Scientist: The target is a DNA-binding transcriptional regulator of the MarR family, from Hyphomicrobiales, possibly just one domain of it. The site is mostly helical, with hydrophobic side chains, a stretch of loop and several arginines. The binder is a 76-residue minibinder with three helices.

Target sequence: MSENSAQTGATRELLRPRAIFFLNQANHAVRSRFEAALSEVEMTAIQYTVLSVIGRHDGLSSAELSRRFFVTPQTMNELIAGLQRRNLIVRTADPANKRILRMSVTAEGRELLRQCDELADRIERDVFRNMSDEEYHMLARLTRQLAHELRTRNETEA

Starting binder sequence: PEEELSLQDLFHELFMMGLFLSFFPPPPGQKEAGLEYLEEMAEEFEELVRENPDVDEEEIDEFRDNLEFFEEKIRQ

The predicted pose of the binder on its target:
């Protein structure tokens, strides 16, 4: 008989918040802060990721970007056009095939990427500022382990 | 030419792909192209690791775990 607690074991378990709730809430909170920070420089997270990849891989075409980001060519062309209108990228003809346009980040785009990178670094520090290094690394390790375990189960249970 | 991709370039790209996918999930018709690209990235990563024997094993494990995570996410 479960008589030795202010709540029975079953009642306490039904009333306890589940860890999945906290994982979901934390994810939404972090994403919201990240988007808010990027909006201060008139960027979205989507624009930041695309511009950042172009900055690391000078000379990518829109077709190559579409493949890397798993979007339709139409969607990628719209994203690229937005970056170009803001003078964050330029397109130049490939010397070997003038029908292919290769993208490069402008000086303005590079400065904006630097600002976005600084904002991202600040968000990481701020979000986790009340965790010890041990707690931070344990969180990273445990969340990675959970994701790996569940993926492995899907392979064996499918 | 882009023959000299570094391990840091691959880590950066994987991080940015993950960030993009958290806001813009792939449409159903793009799963096969995405899986093909991830397989190509995995092959390139393993070659770079083979050529760089001093790479931190924990970083290698992180990359492999993240790559497997994205494969699972895309298969959904």
């Amino acid at each position: 008989m479960s008589e030795n607690s202010a709540q029975t074991g079953a009642t306490r378990e039904l009333l306890r918040p589940r860890a999945i709730f906290f994982l979901n809430q934390a994810n939404h909170a972090v994403r919201s802060r990240f988007e808010a920070a990027l909006s201060e420089v008139e960027m979205t997270a989507i624009q930041y990721t695309v511009l950042s990849v172009i900055g690391r891989h000078d000379g990518l075409s829109s077709a190559e970007l579409s493949r890397r980001f798993f979007v339709t060519p139409q969607t990628m062309n719209e994203l690229i056009a937005g970056l170009q209108r803001r003078n964050l990228i330029v397109r130049t003809a490939d010397p070997a095939n003038k029908r292919i346009l290769r993208m490069s980040v402008t000086a303005e785009g590079r400065e904006l990427l630097r600002q976005c990178d600084e904002l991202a670094d600040r968000i990481e520090r701020d979000v986790f500022r009340n965790m010890s290094d041990e707690e931070y690394h344990m969180l990273a390790r445990l969340t990675r382990q959970l994701a790996h375990e569940l993926r492995t189960r899907n392979e064996t249970e499918a | 030419p882009e023959e000299e991709l570094s391990l840091q370039d691959l880590f950066h790209e994987l991080f940015m792909m993950g960030l993009f996918l958290s806001f813009f999930p792939p449409p159903p018709g793009q799963k096969e192209a995405g899986l093909e690209y991830l397989e190509e990235m995995a092959e390139e990563f393993e070659e770079l690791v083979r050529e760089n024997p001093d790479v931190d094993e924990e970083e290698i494990d992180e990359f492999r775990d993240n790559l497997e995570f994205f494969e699972e996410k895309i298969r959904q």

Colleague: All the structures and binding effects we discuss are inferred by computation, and none is measured.

Scientist: How does the starting design fare with Q8F/F20L/F24Y?

Colleague: That variant is predicted to bind worse, and it has no reliable pose. In the starting binder, Gln8 only grazes the target's Arg56, but Phe20 sits among target residues Ile46, Thr49, Val50, Phe69, Val71 and Leu79, with loop residue Phe24 nearby. Leucine may underfill that hydrophobic pocket, though the three mutations can't be separated.

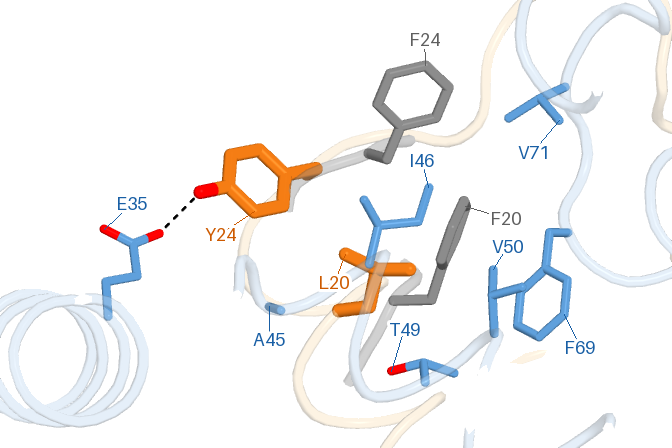
F20L and F24Y near target Ile46, Thr49, Phe69 and Val71, with old side chains gray, new ones orange and target residues blue. The close-ups each come from a single predicted structure, whose polar contacts are dashed; the description keeps to bonds found in a majority of the models.

Scientist: What about E2A/E36F/Y37L/E62A?

Colleague: It is predicted to weaken binding, and its placement is uncertain. The binder's Glu2 and Glu36 contribute little direct contact, whereas Tyr37 in helix 2 lies against target Arg67 and Arg68, and Glu62 in helix 3 against Arg144. Removing a ring and an acid beside arginines could both be costly.

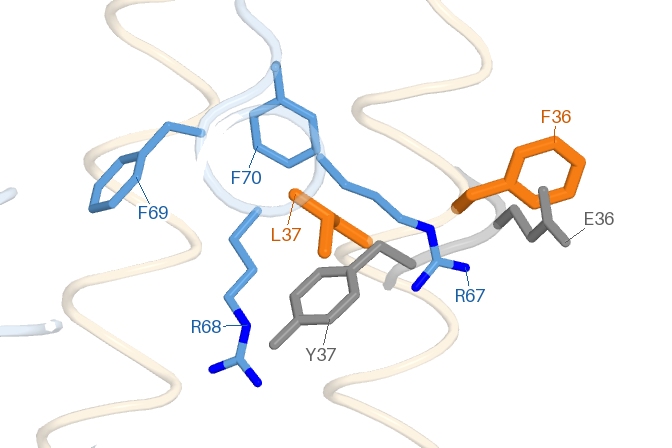
Y37L and E36F laid onto the earlier pose, near target Arg67, Arg68, Phe69 and Phe70.

Scientist: And L19Q/E68Q?

Colleague: This pair is also predicted to bind worse, with no dependable model of the complex. Leu19 in the binder's first helix rests on target Phe34, Tyr48 and Thr49, a poor setting for a polar amide. The binder's Glu68 forms a salt bridge with Arg151, which glutamine cannot do. Either change might be responsible.

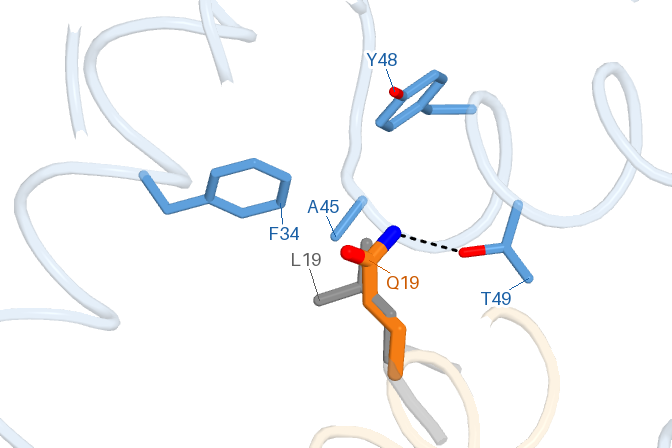
L19Q beside target Phe34, Ala45, Tyr48 and Thr49.

Scientist: What does G34I/E40D/I74H do?

Colleague: It is predicted to weaken binding, again without a settled pose. The binder's Gly34 and Ile74 both lie near the target's Phe70, so added bulk or polarity may disturb the fit around that ring. Shortening the binder's Glu40 could also cost its salt bridge to Arg67.

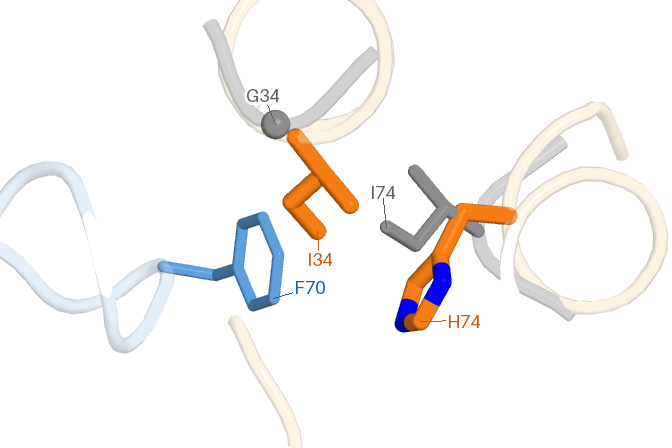
G34I and I74H laid onto the earlier pose, around target Phe70.

Scientist: Does E2L matter by itself?

Colleague: Predicted binding is about the same. Neither side chain at this spot in the binder's opening loop holds a steady contact with the target. Helix 3 contacts shift a little, but the starting design remains the current lead.

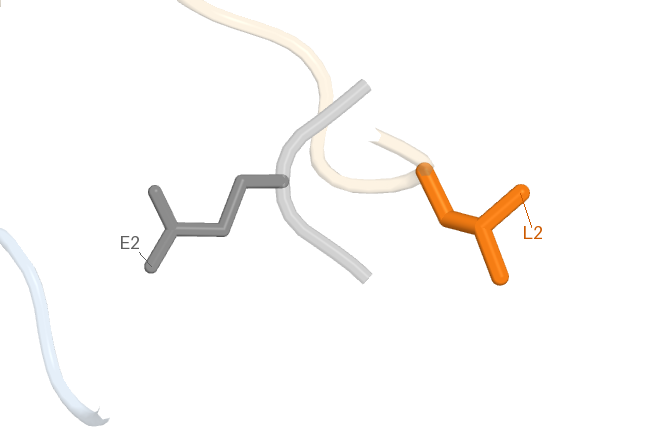
E2L with the old binder laid onto the new pose, and no target residue close enough to draw.

Scientist: How about F24Q/D65E?

Colleague: This variant is predicted to bind better and becomes the current lead. The binder's Phe24 touches target Ile46, Val71 and Thr75, while Gln24 keeps only Ile46, so a ring seems dispensable there. In helix 3, Glu65 retains the salt bridge to Arg144 and adds a hydrogen bond with Arg151 involving the backbone. The binder's Ser22 also gains a hydrogen bond to target Arg31. Which mutation helps is unresolved.

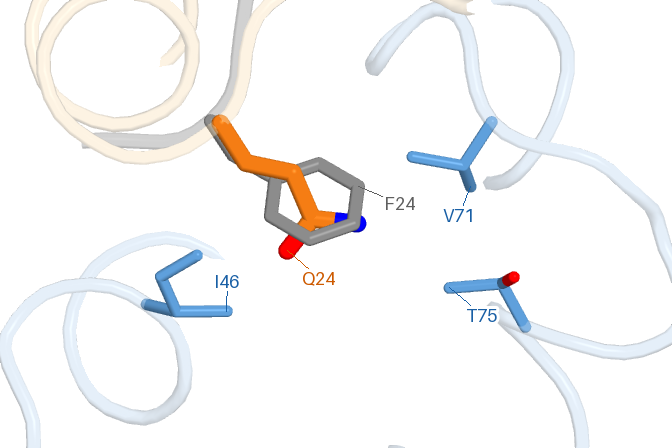
F24Q near target Ile46, Val71 and Thr75.

Scientist: With those in place, what comes of F20L/L35Q/L38M/E62Q?

Colleague: Binding is predicted to weaken greatly, and no trustworthy pose emerges. The binder's Phe20 again loses the ring that fills its pocket. Leu38 normally rests on target Phe70, Leu35 just brushes it, and Glu62 lies against Arg144. Position 20 is a reasonable suspect, but it changes alongside all of these.

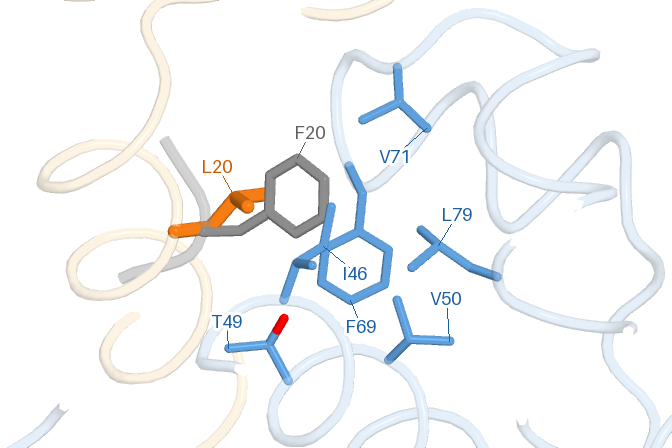
F20L among target Ile46, Thr49, Val50, Phe69, Val71 and Leu79.

Scientist: What happens with P27A?

Colleague: It is predicted to bind far better, so it is carried forward. Pro27, in the loop after the binder's first helix, only skims target Phe70, Val71 and Thr72. Ala27 forms a hydrogen bond from its backbone to the backbone of target Phe70. Proline has no amide hydrogen to donate, so the likely explanation is that alanine supplies one while staying small enough to approach closely.

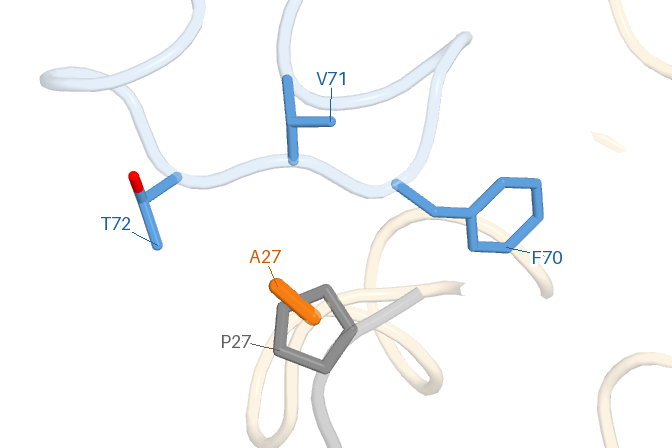
P27A beside target Phe70, Val71 and Thr72.

Scientist: And A33P/Y37F, in helix 2?

Colleague: Those are predicted to weaken binding sharply. Both binder positions still touch target Arg67, and Phe37 stays against Arg68, but the hydrogen bond from Tyr37 to Arg68 disappears. The binder's His12 also loses its packing with Ser52. Proline may strain the helix, although this pair alone can't distinguish that from the missing hydroxyl.

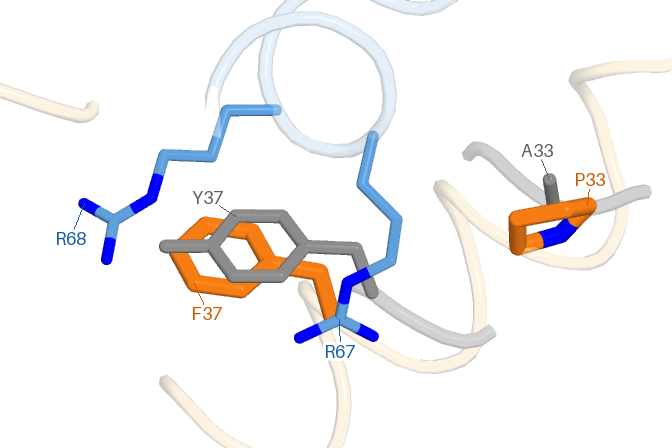
Y37F and A33P next to target Arg67 and Arg68.

Scientist: What about E2L/Q30M/Y37F/I74V?

Colleague: This combination is predicted to strengthen binding and takes over as the current lead. The binder's Gln30 touches target Phe70, Val71 and Thr72, and the flexible, nonpolar Met30 extends that coverage to Ser66 and Arg67. Val74 keeps its contact with target Phe70, while Leu2 barely reaches the target. Met30 is a plausible contributor, though it isn't isolated. Phe37 gives up the same hydrogen bond as before, which points to proline as the trouble in A33P/Y37F.

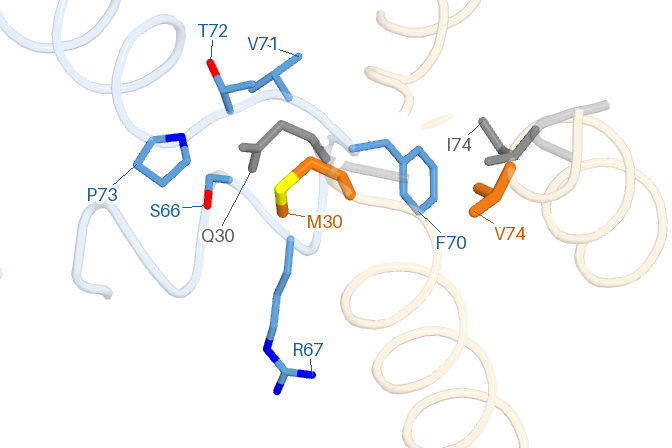
Q30M and I74V near target Ser66, Arg67, Phe70, Val71 and Thr72.

Scientist: How does P1S/Q8D/F20V/E62I compare?

Colleague: It is predicted to bind much worse. The binder's Val20 reaches only Thr49 and Phe69 of the target, losing Ile46, Val50, Val71 and Leu79, and its neighbours Met16 and Phe23 lose some packing too. Ser1 stays marginal, and Ile62 still touches Arg144. Asp8 gains a salt bridge to Arg56, but that presumably cannot make up for a half-empty pocket.

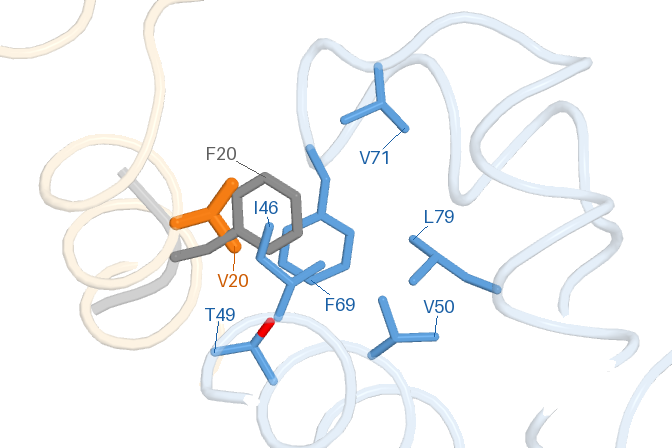
F20V among target Ile46, Thr49, Val50, Phe69, Val71 and Leu79.

Scientist: What is the effect of E4K/F23W?

Colleague: The pair is predicted to weaken binding. At the end of the binder's first helix, Trp23 keeps the contacts of Phe23 with target Arg31, Glu35, Ala45 and Ile46, and adds Phe34 and a hydrogen bond to Glu35. Lys4 loses a faint contact with His57, and packing on Arg68 and Val71 slips elsewhere. The contacts don't clearly explain the result, though lysine does add positive charge to a binder facing many arginines.

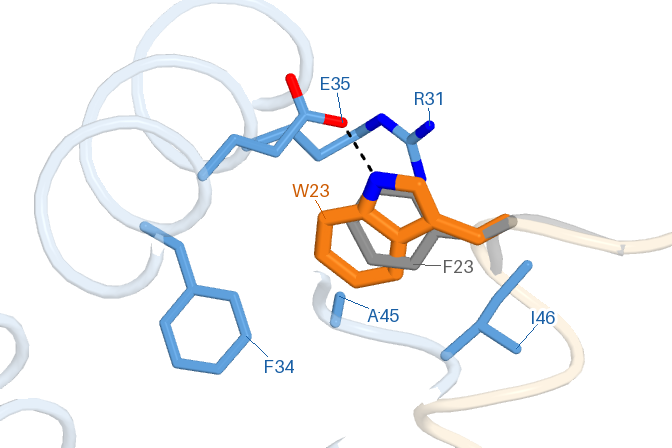
F23W near target Arg31, Phe34, Glu35, Ala45 and Ile46.

Scientist: And E65D/F70L, where 70 is the binder's own phenylalanine?

Colleague: Predicted binding is essentially unchanged, so neither is kept. Asp65 holds the salt bridge to target Arg144, adds one to Arg151 and hydrogen-bonds to His148. However, Leu70 loses the contact that the binder's Phe70 makes with the target's Phe70, and the binder's Glu58 lets go of Arg144. The gains and losses may cancel.

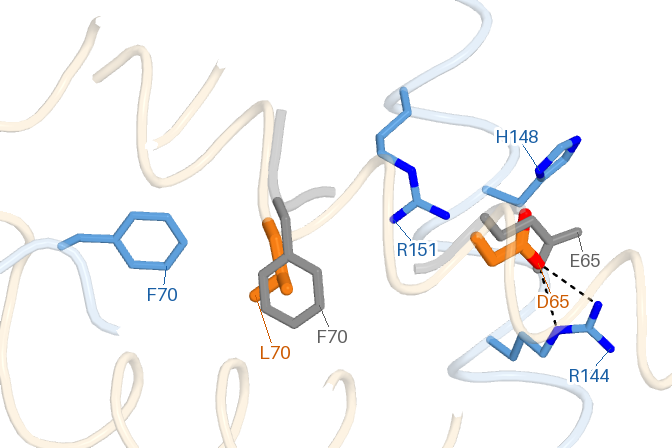
E65D and F70L with target Phe70, Arg144, His148 and Arg151.

Scientist: What does E13L/M17I/K31R give?

Colleague: A variant that is predicted to bind better, and it becomes the current lead. In helix 1, Leu13 gives up the salt bridge from Glu13 to target Arg68 but still lies against that residue and Val53. Ile17 touches target Phe69 as well as the Phe70 that Met17 contacts. The binder's residue 31 has no steady target contact as either lysine or arginine. A better hydrophobic fit along helix 1 seems the likeliest reason, with the credit undivided.

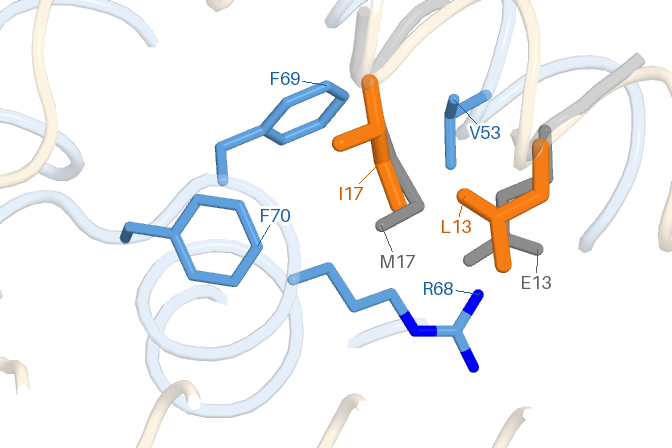
E13L and M17I against target Val53, Arg68, Phe69 and Phe70.

Scientist: Then A27V/L38Y/D61Q/E72D?

Colleague: Binding is predicted to be far worse, with no credible pose. Valine can still donate a backbone hydrogen bond, but its branching may crowd the spot where the binder's Ala27 meets target Phe70 and Val71. Tyr38 also brings extra bulk toward that phenylalanine. The binder's Asp61 and Glu72 lie near Arg144 and Arg151, so those changes could contribute too.

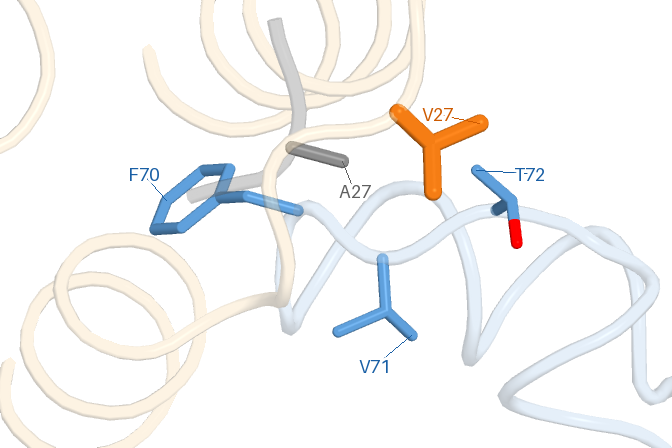
A27V laid onto the earlier pose, beside target Phe70, Val71 and Thr72.

Scientist: How does P26V/E58G/E65I do?

Colleague: It is predicted to bind worse. In the binder's loop, Val26 touches target Phe70 as proline does. In helix 3, Gly58 and Ile65 both give up salt bridges to Arg144, and Ile65 also loses the hydrogen bond with Arg151, keeping only its contact with His148. That suggests this basic patch favors acidic partners, though glycine may also loosen the helix.

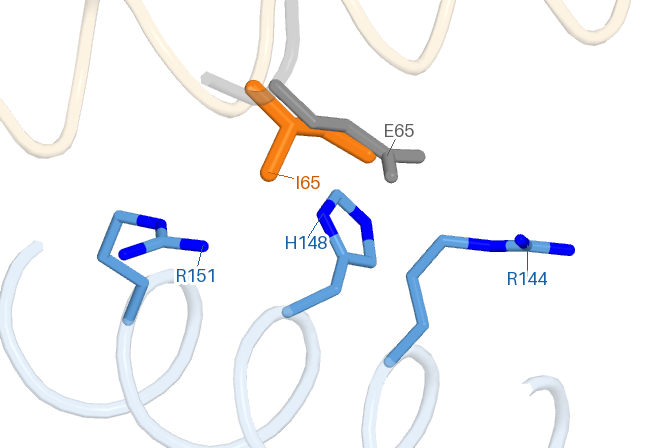
E65I near target Arg144, His148 and Arg151.

Scientist: What about P1V/Q24R/A33E/E65D?

Colleague: It is predicted to bind about as well as the current lead, which stays. The binder's Val1 settles against target His57, while Arg24 and Glu33 make only glancing contact with Ile46 and Arg67, respectively. Asp65 keeps the salt bridge to Arg144 and trades the hydrogen bond with Arg151 for one with His148. Either acid seems workable at position 65.

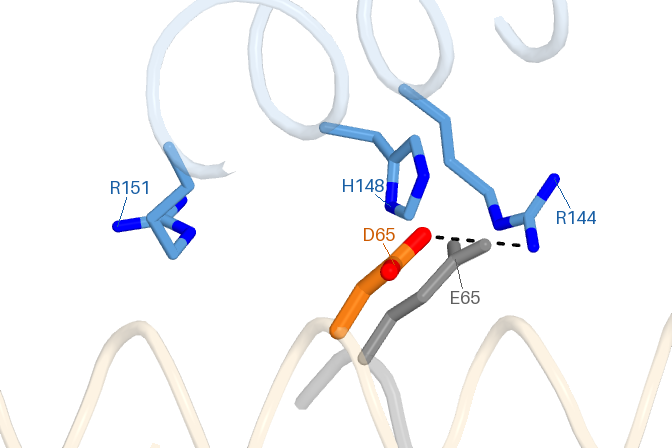
E65D beside target Arg144, His148 and Arg151.

Scientist: And L38M/E40D/E72D?

Colleague: Together they are predicted to weaken binding. The binder's Met38 still rests on target Phe70, but Asp40 loses the salt bridge to Arg67, probably because it is too short. Asp72 stays against Arg151 yet sits close to the target's Glu155, where like charges may repel. Helix 1 also loses some packing at Leu13 and Ile17.

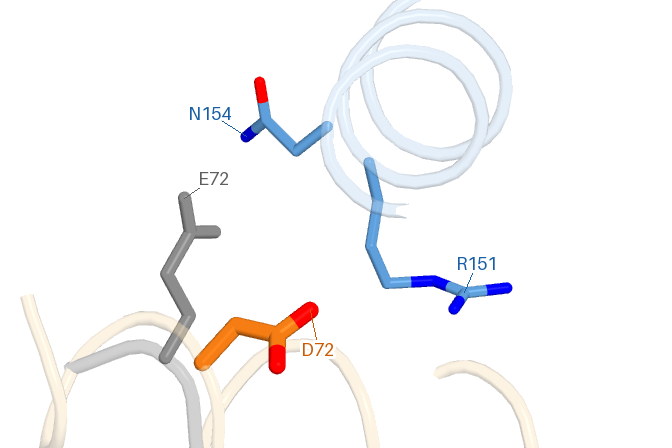
E72D near target Arg151 and Asn154.

Scientist: What do you make of S22Q/F23L/E72Q?

Colleague: That variant is predicted to bind worse. The binder's Gln22 lacks the backbone hydrogen bond with target Arg31 seen with serine. Leu23 keeps Ala45 and Ile46 but no longer reaches Arg31, Phe34 or Glu35. Gln72 still touches Arg151, so the thinner contact at the end of helix 1 is the more likely cause.

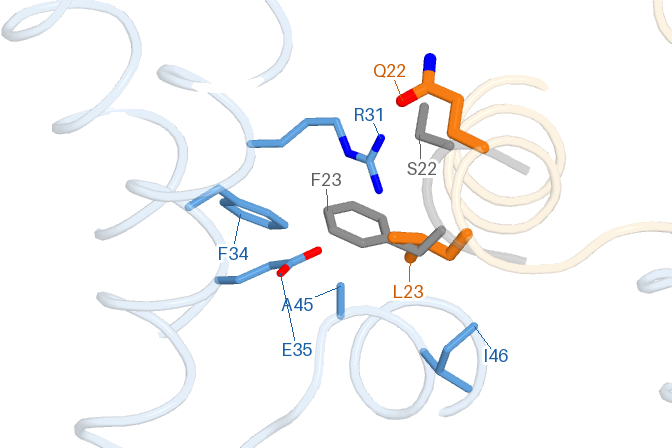
F23L and S22Q near target Arg31, Phe34, Glu35, Ala45 and Ile46.

Scientist: Which design comes out best overall?

Colleague: The one carrying E2L/E13L/M17I/F24Q/P27A/Q30M/K31R/Y37F/D65E/I74V. It is predicted to bind far better than the starting design, and its interface is modelled with confidence.

Final binder sequence: PLEELSLQDLFHLLFMIGLFLSFQPPAPGMREAGLEFLEEMAEEFEELVRENPDVDEEEIDEFRENLEFFEEKVRQ

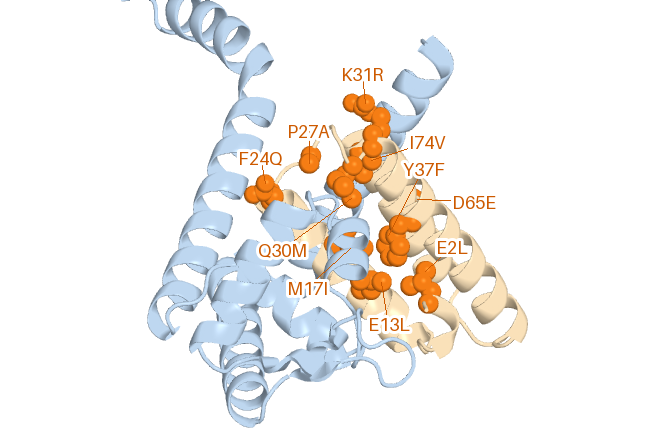
The whole final complex, with the target pale blue, the binder pale orange and side chains that differ from the start as orange spheres.

Scientist: So what does this target want from a binder?

Colleague: The predictions favor a hydrophobic face on helix 1, made of Leu13, Met16, Ile17, Leu19, Phe20 and Phe23. Phe20 fills the pocket between target Ile46, Val50, Phe69 and Leu79, and Phe23 spans the patch from Arg31 to Ile46. Beside them, the binder's Asp9 and His12 pair with target Arg56 and Ser52, and Ser22 with Arg31.

At the target's loop around Phe70, they favor a small binder residue with a free backbone amide at position 27, the only mutation that improves predicted binding on its own. The binder's Met30, Leu38 and Val74 supply nonpolar packing there, and a ring at position 37 covers Arg67 and Arg68. Around the edge, they favor acids that reach the target's arginines: Glu40 for Arg67, and Glu58 and an acid at 65 for Arg144.

The things to avoid are less certain, because they come from combined mutations. The predictions argue against smaller side chains at binder positions 20 and 23, a polar one at 19, proline at 33, extra bulk at 27, 34 or 38, a shorter acid at 40, and removing the acids that face Arg144.